Side chains at a nanobody's interface with a fungal cytochrome b5 domain

A tryptophan on a helix, with tyrosines nearby, marks this site on the target, a fungal cytochrome b5 heme-binding domain-containing protein. The binder is a nanobody. All structures and changes in binding described here are predictions, not measurements.

Target sequence: MMEPTTKPTHPPKDDPISVDDLKQFDGSDESKPVYVAVKGDIFDVSPKREMYAPGKGYHIFAGKDGSRGLGMSSLKPEDAVSDYSTLDDKQLKVLNDWHAYYTKRYNIVGKVVQS

Starting binder: QVQLVESGGALVQPGGSLRLSCAASGFTSEAYVSRWYRQAPGKEREWVATIFKFGGPKAYEDSVKGRFTISRDDARNTVYLQMNSLKPEDTAVYYCAKGSYNESTGKYYESWGQGTQVTVSS

Co-folded model of the target and the binder:
């Protein structure tokens, strides 16, 4: 049985955070949290910073909404984009599984808004 | 450069079980995503399962869900596919693939094994 190693500490928040502002939370600045957006919901993944910091395997998702790449199970930077309208039904299910995975483990701190 | 070697393929009767292994040889490389694919004769290669090194949901093709389990052993740098309740439709060459992103170069790369034959037949 796989158990989450972290859990949310507060209910979801819906504060708007622009695409440009989100970029500052990509793990490069250790004084700031690390955020990953999935389907427009912004997750604070700071408890697992070692996975998202520069040079780490999930960094391509840090500071952005890389939903297409998550649905594709892709680590290619060109796939880490927010427009997931190209996903087929199987890939969309994978994206939704990632969203559920993040929801069980991390606080939702806001929603991505267009600049 | 990583070389991947699949093993564990065999002839097995319907209902049987096999465990496939995918081990890295040559350079040790950190693979952040590992996948199994399969290809039956005359068919296109199809995705079977995906596992991520640092967490995330495991994913399975619908026809194998509940019967196959992907797992990893980081100490052995090996990914497994446990296949239970095997059916003739599972007959295929099974391939593993491992992918990594190198931030220093900005490149994603993917390595593939040469495959292992699974045959499910009476």
């Amino acid at each position: 049985m796989m158990e989450p190693t972290t859990k949310p500490t507060h209910p979801p928040k819906d504060d708007p955070i622009s695409v440009d502002d989100l970029k500052q939370f990509d793990g490069s600045d250790e004084s700031k949290p690390v955020y990953v957006a999935v389907k427009g919901d912004i997750f604070d993944v700071s408890p697992k910073r070692e996975m998202y910091a520069p040079g780490k395997g999930y960094h391509i998702f840090a500071g952005k909404d890389g939903s297409r790449g998550l649905g594709m199970s892709s680590l290619k930077p060109e796939d880490a984009v927010s427009d997931y309208s190209t996903l087929d039904d199987k890939q969309l299910k994978v994206l939704n599984d990632w969203h559920a995975y993040y929801t069980k483990r991390y606080n939702i701190v806001g929603k991505v808004v267009q600049s | 450069q990583v070389q991947l070697v699949e093993s564990g393929g065999a002839l097995v009767q319907p209902g049987g079980s096999l465990r496939l292994s995918c081990a890295a040889s040559g350079f040790t490389s950190e693979a952040y995503v590992s996948r199994w694919y399969r290809q039956a004769p005359g068919k296109e290669r199809e995705w079977v399962a995906t596992i991520f090194k640092f967490g995330g949901p495991k994913a399975y093709e619908d026809s194998v869900k509940g019967r196959f389990t992907i797992s990893r052993d980081d100490a052995r740098n090996t990914v497994y596919l446990q296949m239970n309740s095997l059916k003739p439709e599972d007959t295929a060459v099974y391939y593993c693939a491992k992918g990594s992103y190198n931030e220093s170069t900005g490149k994603y790369y993917e390595s593939w094994g040469q495959g292992t034959q699974v045959t499910v037949s009476s």

Numbering runs sequentially along each chain, not by an antibody scheme. Initially, the binder's CDR2 loop lies against that tryptophan, W98, and target Y58 and Y101. CDR1 meets target G57, S73 and L75, while CDR3 reaches the stretches around target H59 and K76. Each round modifies the reference, the best design so far, beginning with the starting binder.

Round 1. What is F54E+E103Y predicted to do to the interaction with the target?

Result: It tightens the modelled interaction. In CDR3, Y103 keeps the glutamate's contacts with target G55 and H59, adds I60, and hydrogen-bonds to the backbone of K56 and I60 instead of G55. In CDR2, E54 retains target M51 but gives up Y58. The tyrosine's broad ring and polar tip plausibly explain the gain, though neither substitution is isolated. Both enter the reference.

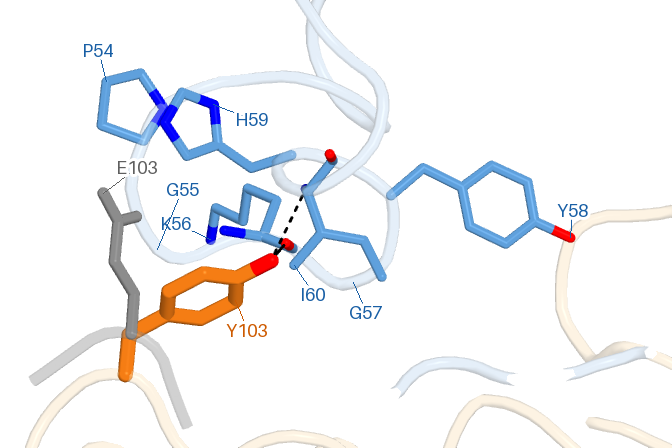
E103Y beside target P54 through I60, with the old side chain gray, the new one orange and target residues blue. Each close-up shows one of several predicted models, with close polar atoms joined by dashes; the discussion ignores those that don't recur across predictions.

Round 2. Gain, loss or no change in predicted binding from R35K+F52Y+Y103F?

Result: Loss. F103 lacks the tyrosine hydroxyl and loses the backbone hydrogen bonds, along with target H59 and I60, settling against G55, K56 and G57. In CDR2, Y52 keeps target Y58 and W98 but leaves S73 and L75. In CDR1, K35 preserves the bond to the target S73 backbone, and framework E61 newly meets target K90. Either aromatic substitution could be responsible. The reference stands.

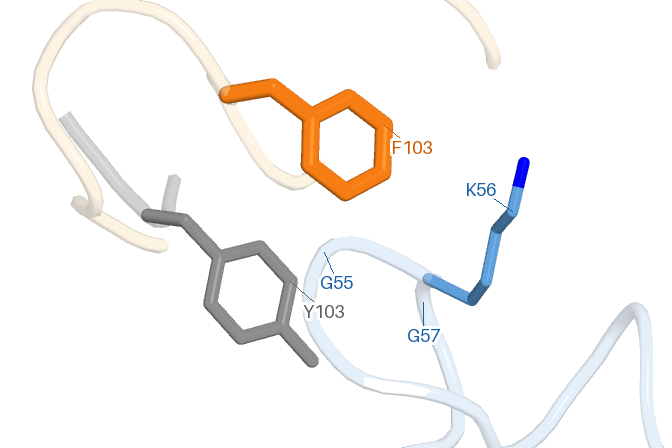
Y103F near target G55, K56 and G57, with the old binder laid onto the new pose.

Round 3. Is the Y32I+P57R variant expected to hold onto the target as well as before?

Result: No, it is predicted to hold on far less well. In the reference, Y32 in CDR1 touches target G57, and P57 in CDR2 rests against target D97, W98 and Y101. The variant cannot be placed reliably, so its contacts are unknown. A long, charged arginine may fit poorly where compact proline sits, but Y32I could also contribute. Neither is kept.

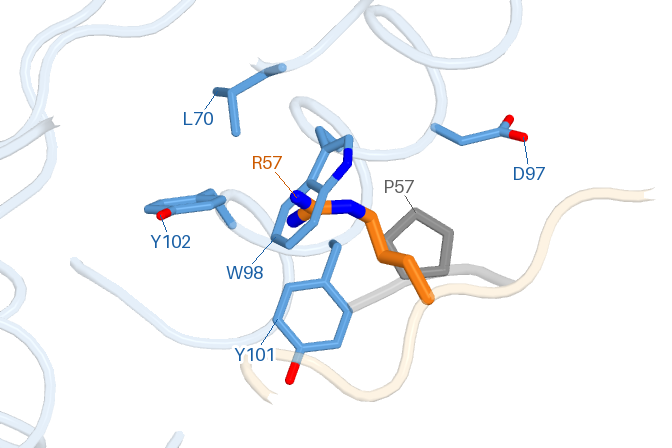
P57R among target L70, D97, W98, Y101 and Y102, with the variant laid onto the earlier design's pose.

Round 4. Is P57V+Y103T harmful or helpful to the modelled complex?

Result: Very harmful, and no dependable binding arrangement emerges. Valine removes the proline's backbone constraint beside target W98, while threonine is probably too short to reproduce the tyrosine's contacts with target G55, H59 and I60. Their effects cannot be separated, and both are dropped.

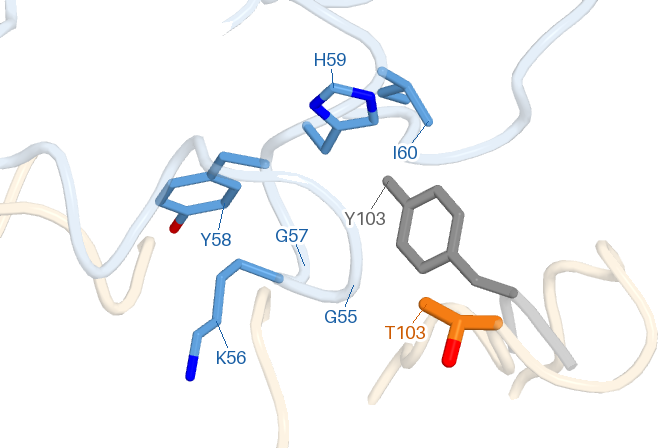
Y103T beside target G55 through I60.

Round 5. How does predicted binding shift, if at all, with E30D+F52M+K53F?

Result: It shifts upward. Flexible M52 keeps the phenylalanine's contacts with target Y58, S73, L75 and W98, and its backbone hydrogen-bonds to Y58. Next to it, F53 meets target Y58, W98 and Y101, whereas the lysine had no lasting partner. D30 in CDR1 only grazes target Y58. Elsewhere, binder A31 reaches target Y58, and target K90 gains a salt bridge to binder D62 and a bond to the binder Y60 backbone, although binder E54 leaves target M51. This suggests a broad resettling of the interface. All three substitutions join the reference.

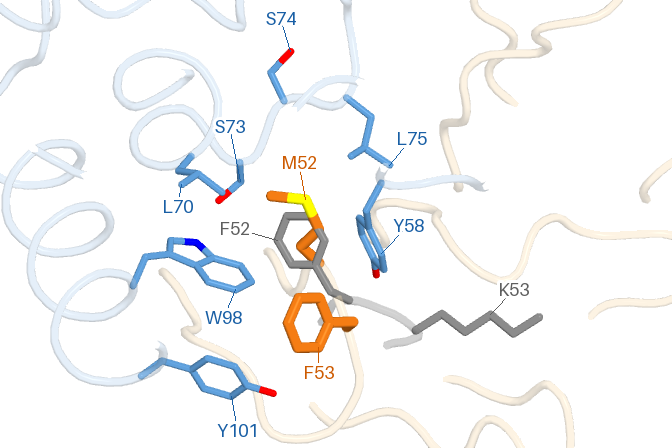
F52M+K53F with target Y58, S73, L75, W98 and Y101.

Round 6. What does E54V+Y101W+Y108V do to the computed interaction?

Result: It loosens the predicted interaction greatly. Binder position 54 touches target M2 either way. In CDR3, W101 adds target I60 and L75 to its contact with P77, while the smaller V108 keeps target K76 but loses L75. Binder Y103 loses both its packing and its hydrogen bond with target I60, and binder Y60 its bond to target K90. A disturbed CDR3 fit is a reasonable explanation. The reference is unchanged.

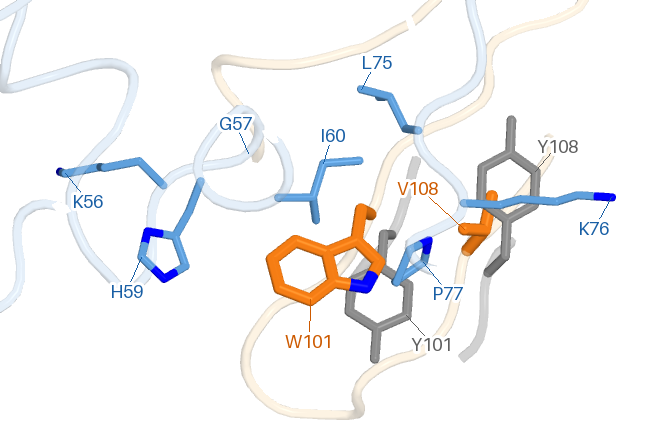
Y101W+Y108V with target H59, I60, L75, K76 and P77.

Round 7. Predicted gain, loss or no change from Y101W alone?

Result: No appreciable change. Tryptophan lies against target P77 as tyrosine does, so the larger ring seems tolerated without adding anything. The loss in round 6 therefore probably comes from the other substitutions or from the combination. The reference keeps its tyrosine.

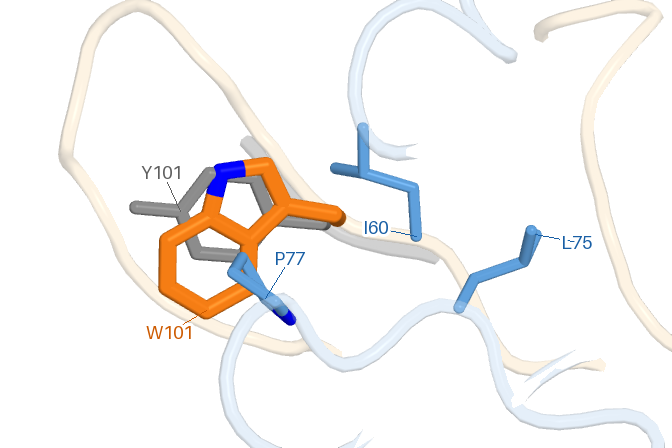
Y101W beside target I60, L75 and P77.

Round 8. Does the Y108R variant, as modelled, still hold onto the target as well as before?

Result: No, its predicted hold is weaker. Arginine stays against target K76 and forms a salt bridge with E78, but gives up L75. Binder M52 gains target F61, while binder Y103 loses target G55. As with valine in round 6, losing L75 accompanies a poorer outcome, suggesting that covering this hydrophobic leucine is worth more than the new charge pair. Y108 stays.

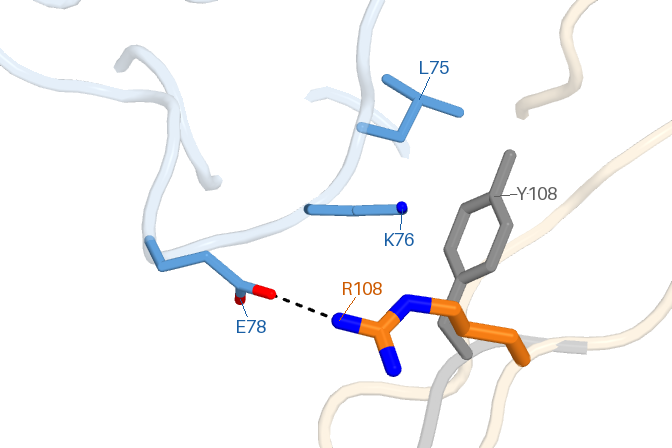
Y108R beside target L75, K76 and E78.

Round 9. Is R35S predicted to harm or help the complex?

Result: Neither; it is roughly neutral. The short serine loses the arginine's hydrogen bond to the target S73 backbone and finds no stable partner. The bond between binder Y60 and target K90 also disappears. Neither bond seems essential, perhaps because water can satisfy the same groups. The reference retains R35.

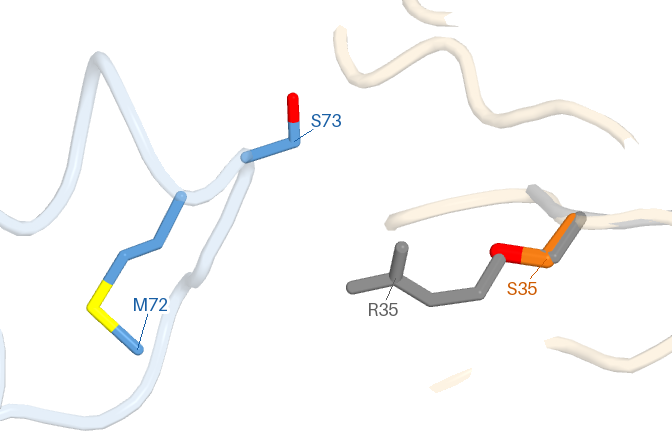
R35S beside target M72 and S73.

Round 10. Does computed binding move in either direction with Y101F?

Result: It doesn't shift appreciably. Phenylalanine meets target P77 just as tyrosine does, so the hydroxyl appears dispensable. Together with round 7, this suggests that an aromatic face against the proline ring is sufficient. The reference stands.

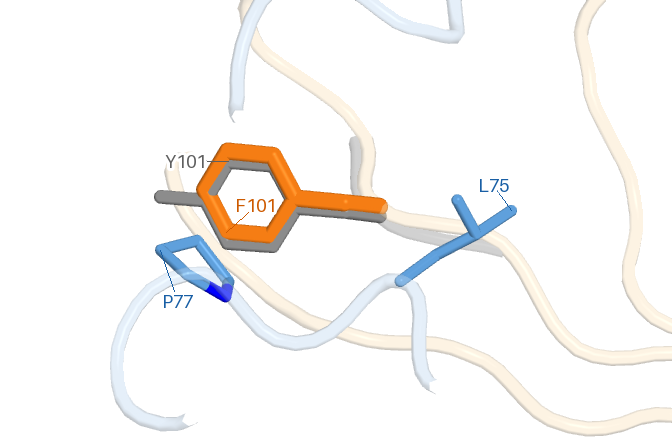
Y101F beside target L75 and P77.

Round 11. What is V33P expected to do to the interaction?

Result: It loosens the modelled interaction sharply. This CDR1 position trades target S73 for L75, while binder M52 loses L75, and binder W47 and Y60 both part from target K90. Proline restricts the backbone and lacks an amide hydrogen, so it may distort the support for several neighbouring contacts. V33 remains.

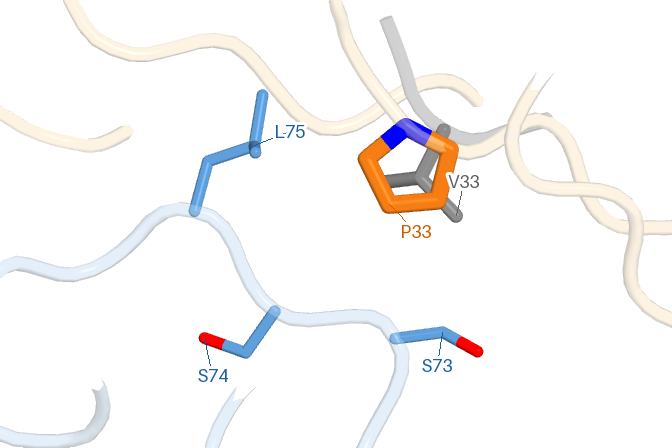
V33P beside target S73, S74 and L75.

Round 12. Gain, loss or no change in modelled binding from E54P+P57A?

Result: Essentially no change. Binder P54 exchanges target M2 for M51 and Y58, bonding to Y58 through its own backbone. Binder A57 keeps target W98 and touches M1, but leaves D97 and Y101. Binder F53 loses its aromatic partners, while R35, M52 and Y103 gain contacts with target M72, F61 and G57, respectively. The gains and losses may cancel, and the pair is not carried forward.

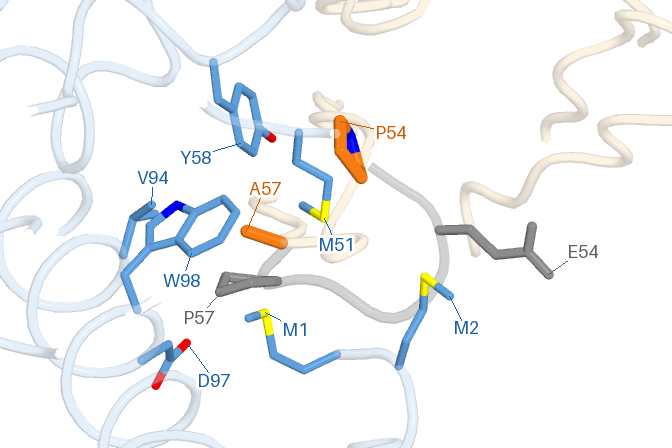
E54P+P57A with target M1, M2, M51, Y58, D97 and W98.

Round 13. Is the A31I variant predicted to hold on as well as the reference?

Result: No, it is expected to hold on less well. Both side chains at this CDR1 position touch target G57 and Y58. The bond from binder Y60 to target K90 is lost, but that also happens harmlessly in round 9, so the contacts do not explain the result. A bulky, branched residue may simply be awkward here. A31 is kept.

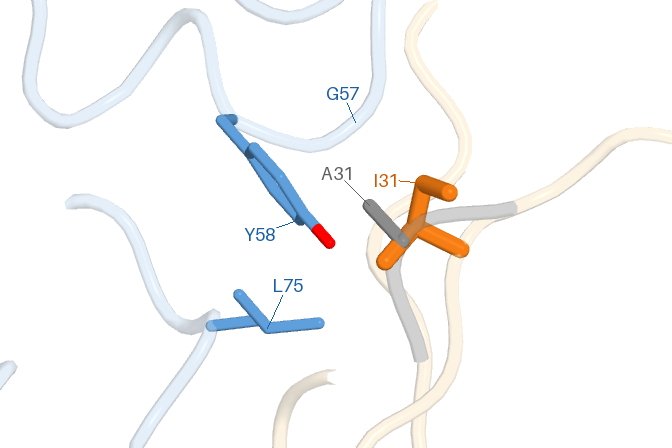
A31I beside target G57, Y58 and L75.

Round 14. Is A31L+E54F+Y103D harmful or helpful to the computed complex?

Result: Harmful. L31 adds target K56 to the alanine's contacts, and F54 still meets target M2. The short D103 retains target G55 and H59 but loses I60, bonding to the G55 backbone much like the starting glutamate. Binder Y101 picks up target I60, and binder M52 leaves target Y58. Reduced reach at 103 and extra bulk at 31 are both plausible causes. None of these substitutions is kept.

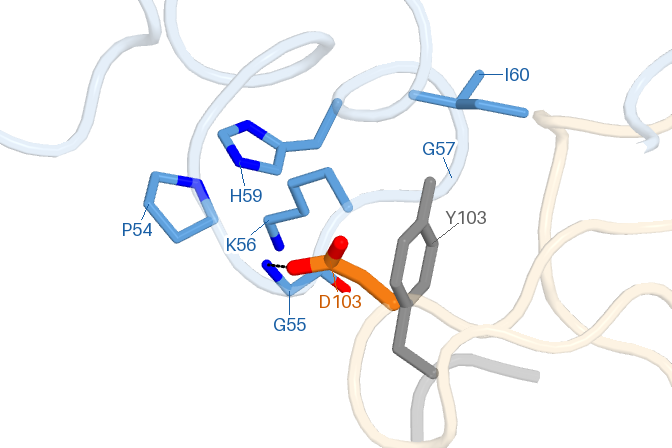
Y103D with target P54, G55, K56, G57, H59 and I60.

Round 15. How, if at all, does predicted binding shift with F53K?

Result: It shifts upward, and this variant becomes the reference. The restored lysine now lies against target Y58, W98 and Y101, as phenylalanine does, while binder M52 loses target Y58. Lysine offers a hydrocarbon stem and a positive tip, which may suit the electron-rich faces of these rings. The gain in round 5 thus probably owes more to F52M, E30D or both than to K53F.

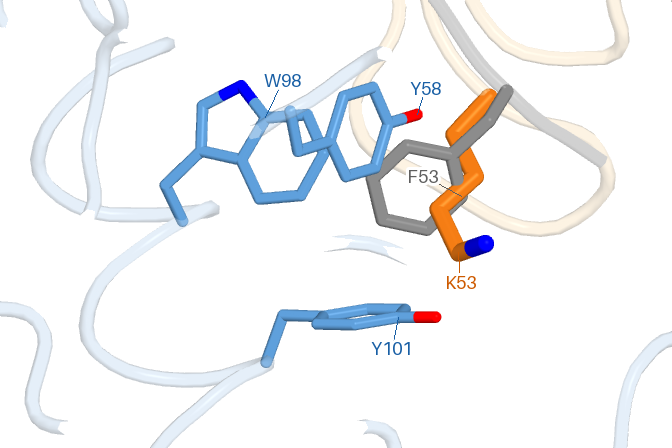
F53K among target Y58, W98 and Y101.

Round 16. What does Y101D do to the modelled interaction?

Result: It loosens the predicted interaction drastically, leaving the binder's placement uncertain. Tyrosine, phenylalanine and tryptophan all serve against target P77, whereas aspartate offers little nonpolar surface and a charge that is costly to bury. That contrast probably explains the loss. The reference keeps Y101.

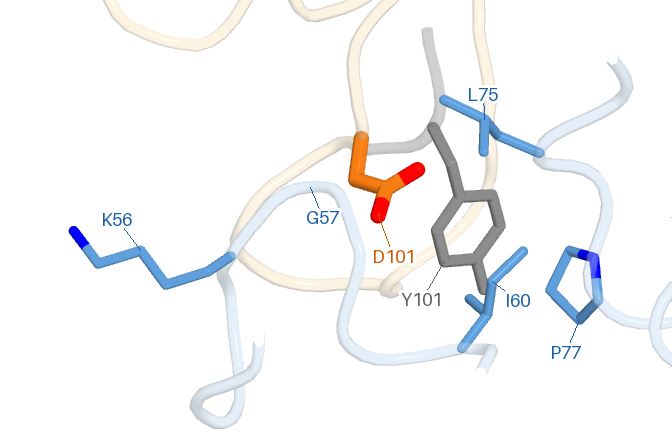
Y101D with target K56, G57, I60, L75 and P77.

Round 17. Does the S34M+K53F+Y103D variant keep the reference's predicted hold on the target?

Result: No, its computed hold is weaker. Position 34 in CDR1 has no persistent target contact in either form. F53 keeps the aromatic partners and adds target M51, while D103 loses target G57 and I60 and bonds to the G55 backbone instead. Binder M52 and Y101 gain target Y58 and I60, respectively, and binder V33 loses target S73. Undoing round 15 probably costs something, and the aspartate may add to that cost. The reference stands.

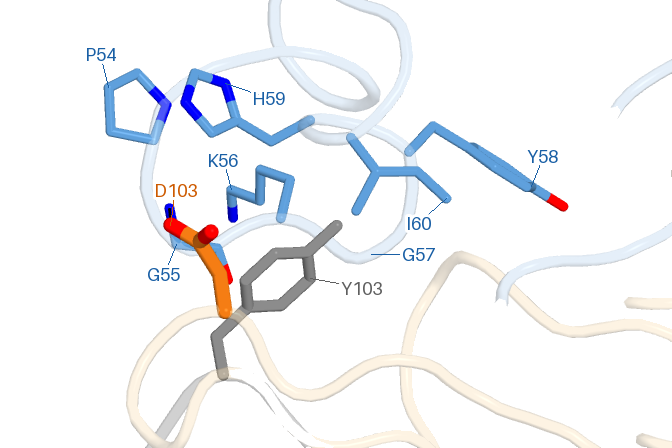
Y103D beside target P54 through I60.

Round 18. Is P57R+Y108W expected to harm or help the complex?

Result: It is predicted to be very harmful, with no trustworthy arrangement from which to read contacts. In the reference, P57 meets target D97 and W98, and Y108 meets target L75 and K76. The similar outcome in round 3 casts suspicion on the shared arginine, although it is never tested alone. Neither substitution is kept.

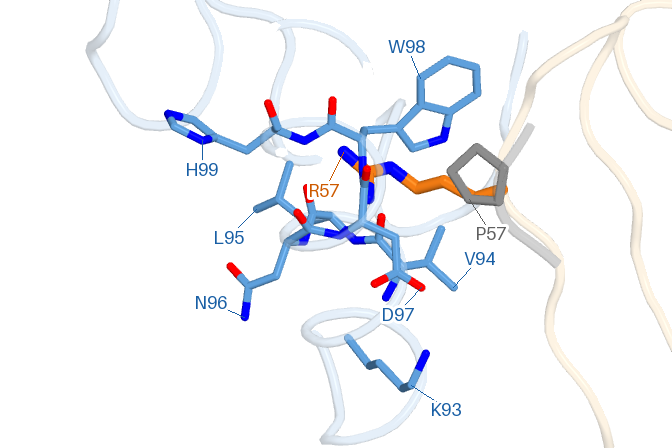
P57R beside target K93 through H99, with the variant laid onto the earlier design's pose.

The best design overall is the reference from round 15. It differs from the start by E30D+F52M+F54E+E103Y and is predicted to bind far better, with a confidently modelled interface.

Final binder: QVQLVESGGALVQPGGSLRLSCAASGFTSDAYVSRWYRQAPGKEREWVATIMKEGGPKAYEDSVKGRFTISRDDARNTVYLQMNSLKPEDTAVYYCAKGSYNYSTGKYYESWGQGTQVTVSS

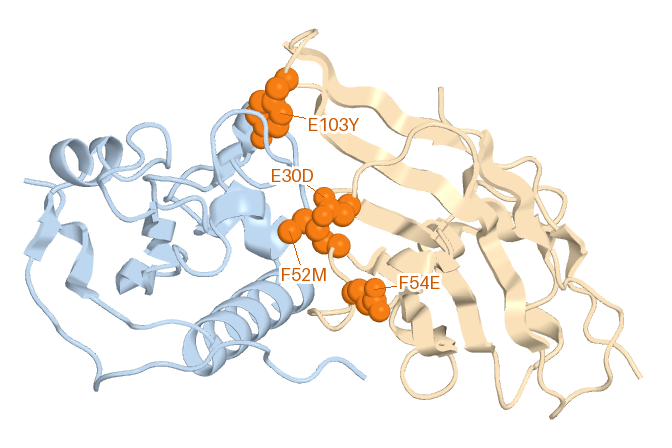
The whole final complex, with the target pale blue, the binder pale orange and side chains that differ from the start as orange spheres.

The predictions favor aromatic side chains in CDR3. Tyrosine suits position 103, where it lies along target G55, G57, H59 and I60 and bonds to the backbone. Position 101 accepts any of the three aromatics tried against target P77, and tyrosine at 108 covers target L75 and K76. In CDR2, the favored combination is methionine at 52 against target F61, S73, L75 and W98, lysine at 53 among target Y58, W98 and Y101, and compact proline at 57 beside W98, with alanine tolerated alongside E54P. In CDR1, small A31 and hydrophobic V33 are preferred, while the hydrogen bond from R35 appears optional. Framework W47 and D62 meet target K90, though their value is untested.

The predictions argue against aspartate at binder position 101, proline at 33, arginine at 108 and added bulk at 31. With less certainty, because the substitutions come in combinations, they also disfavor arginine or valine at 57, valine at 108, and replacements at 103 that sacrifice the tyrosine's reach or hydroxyl.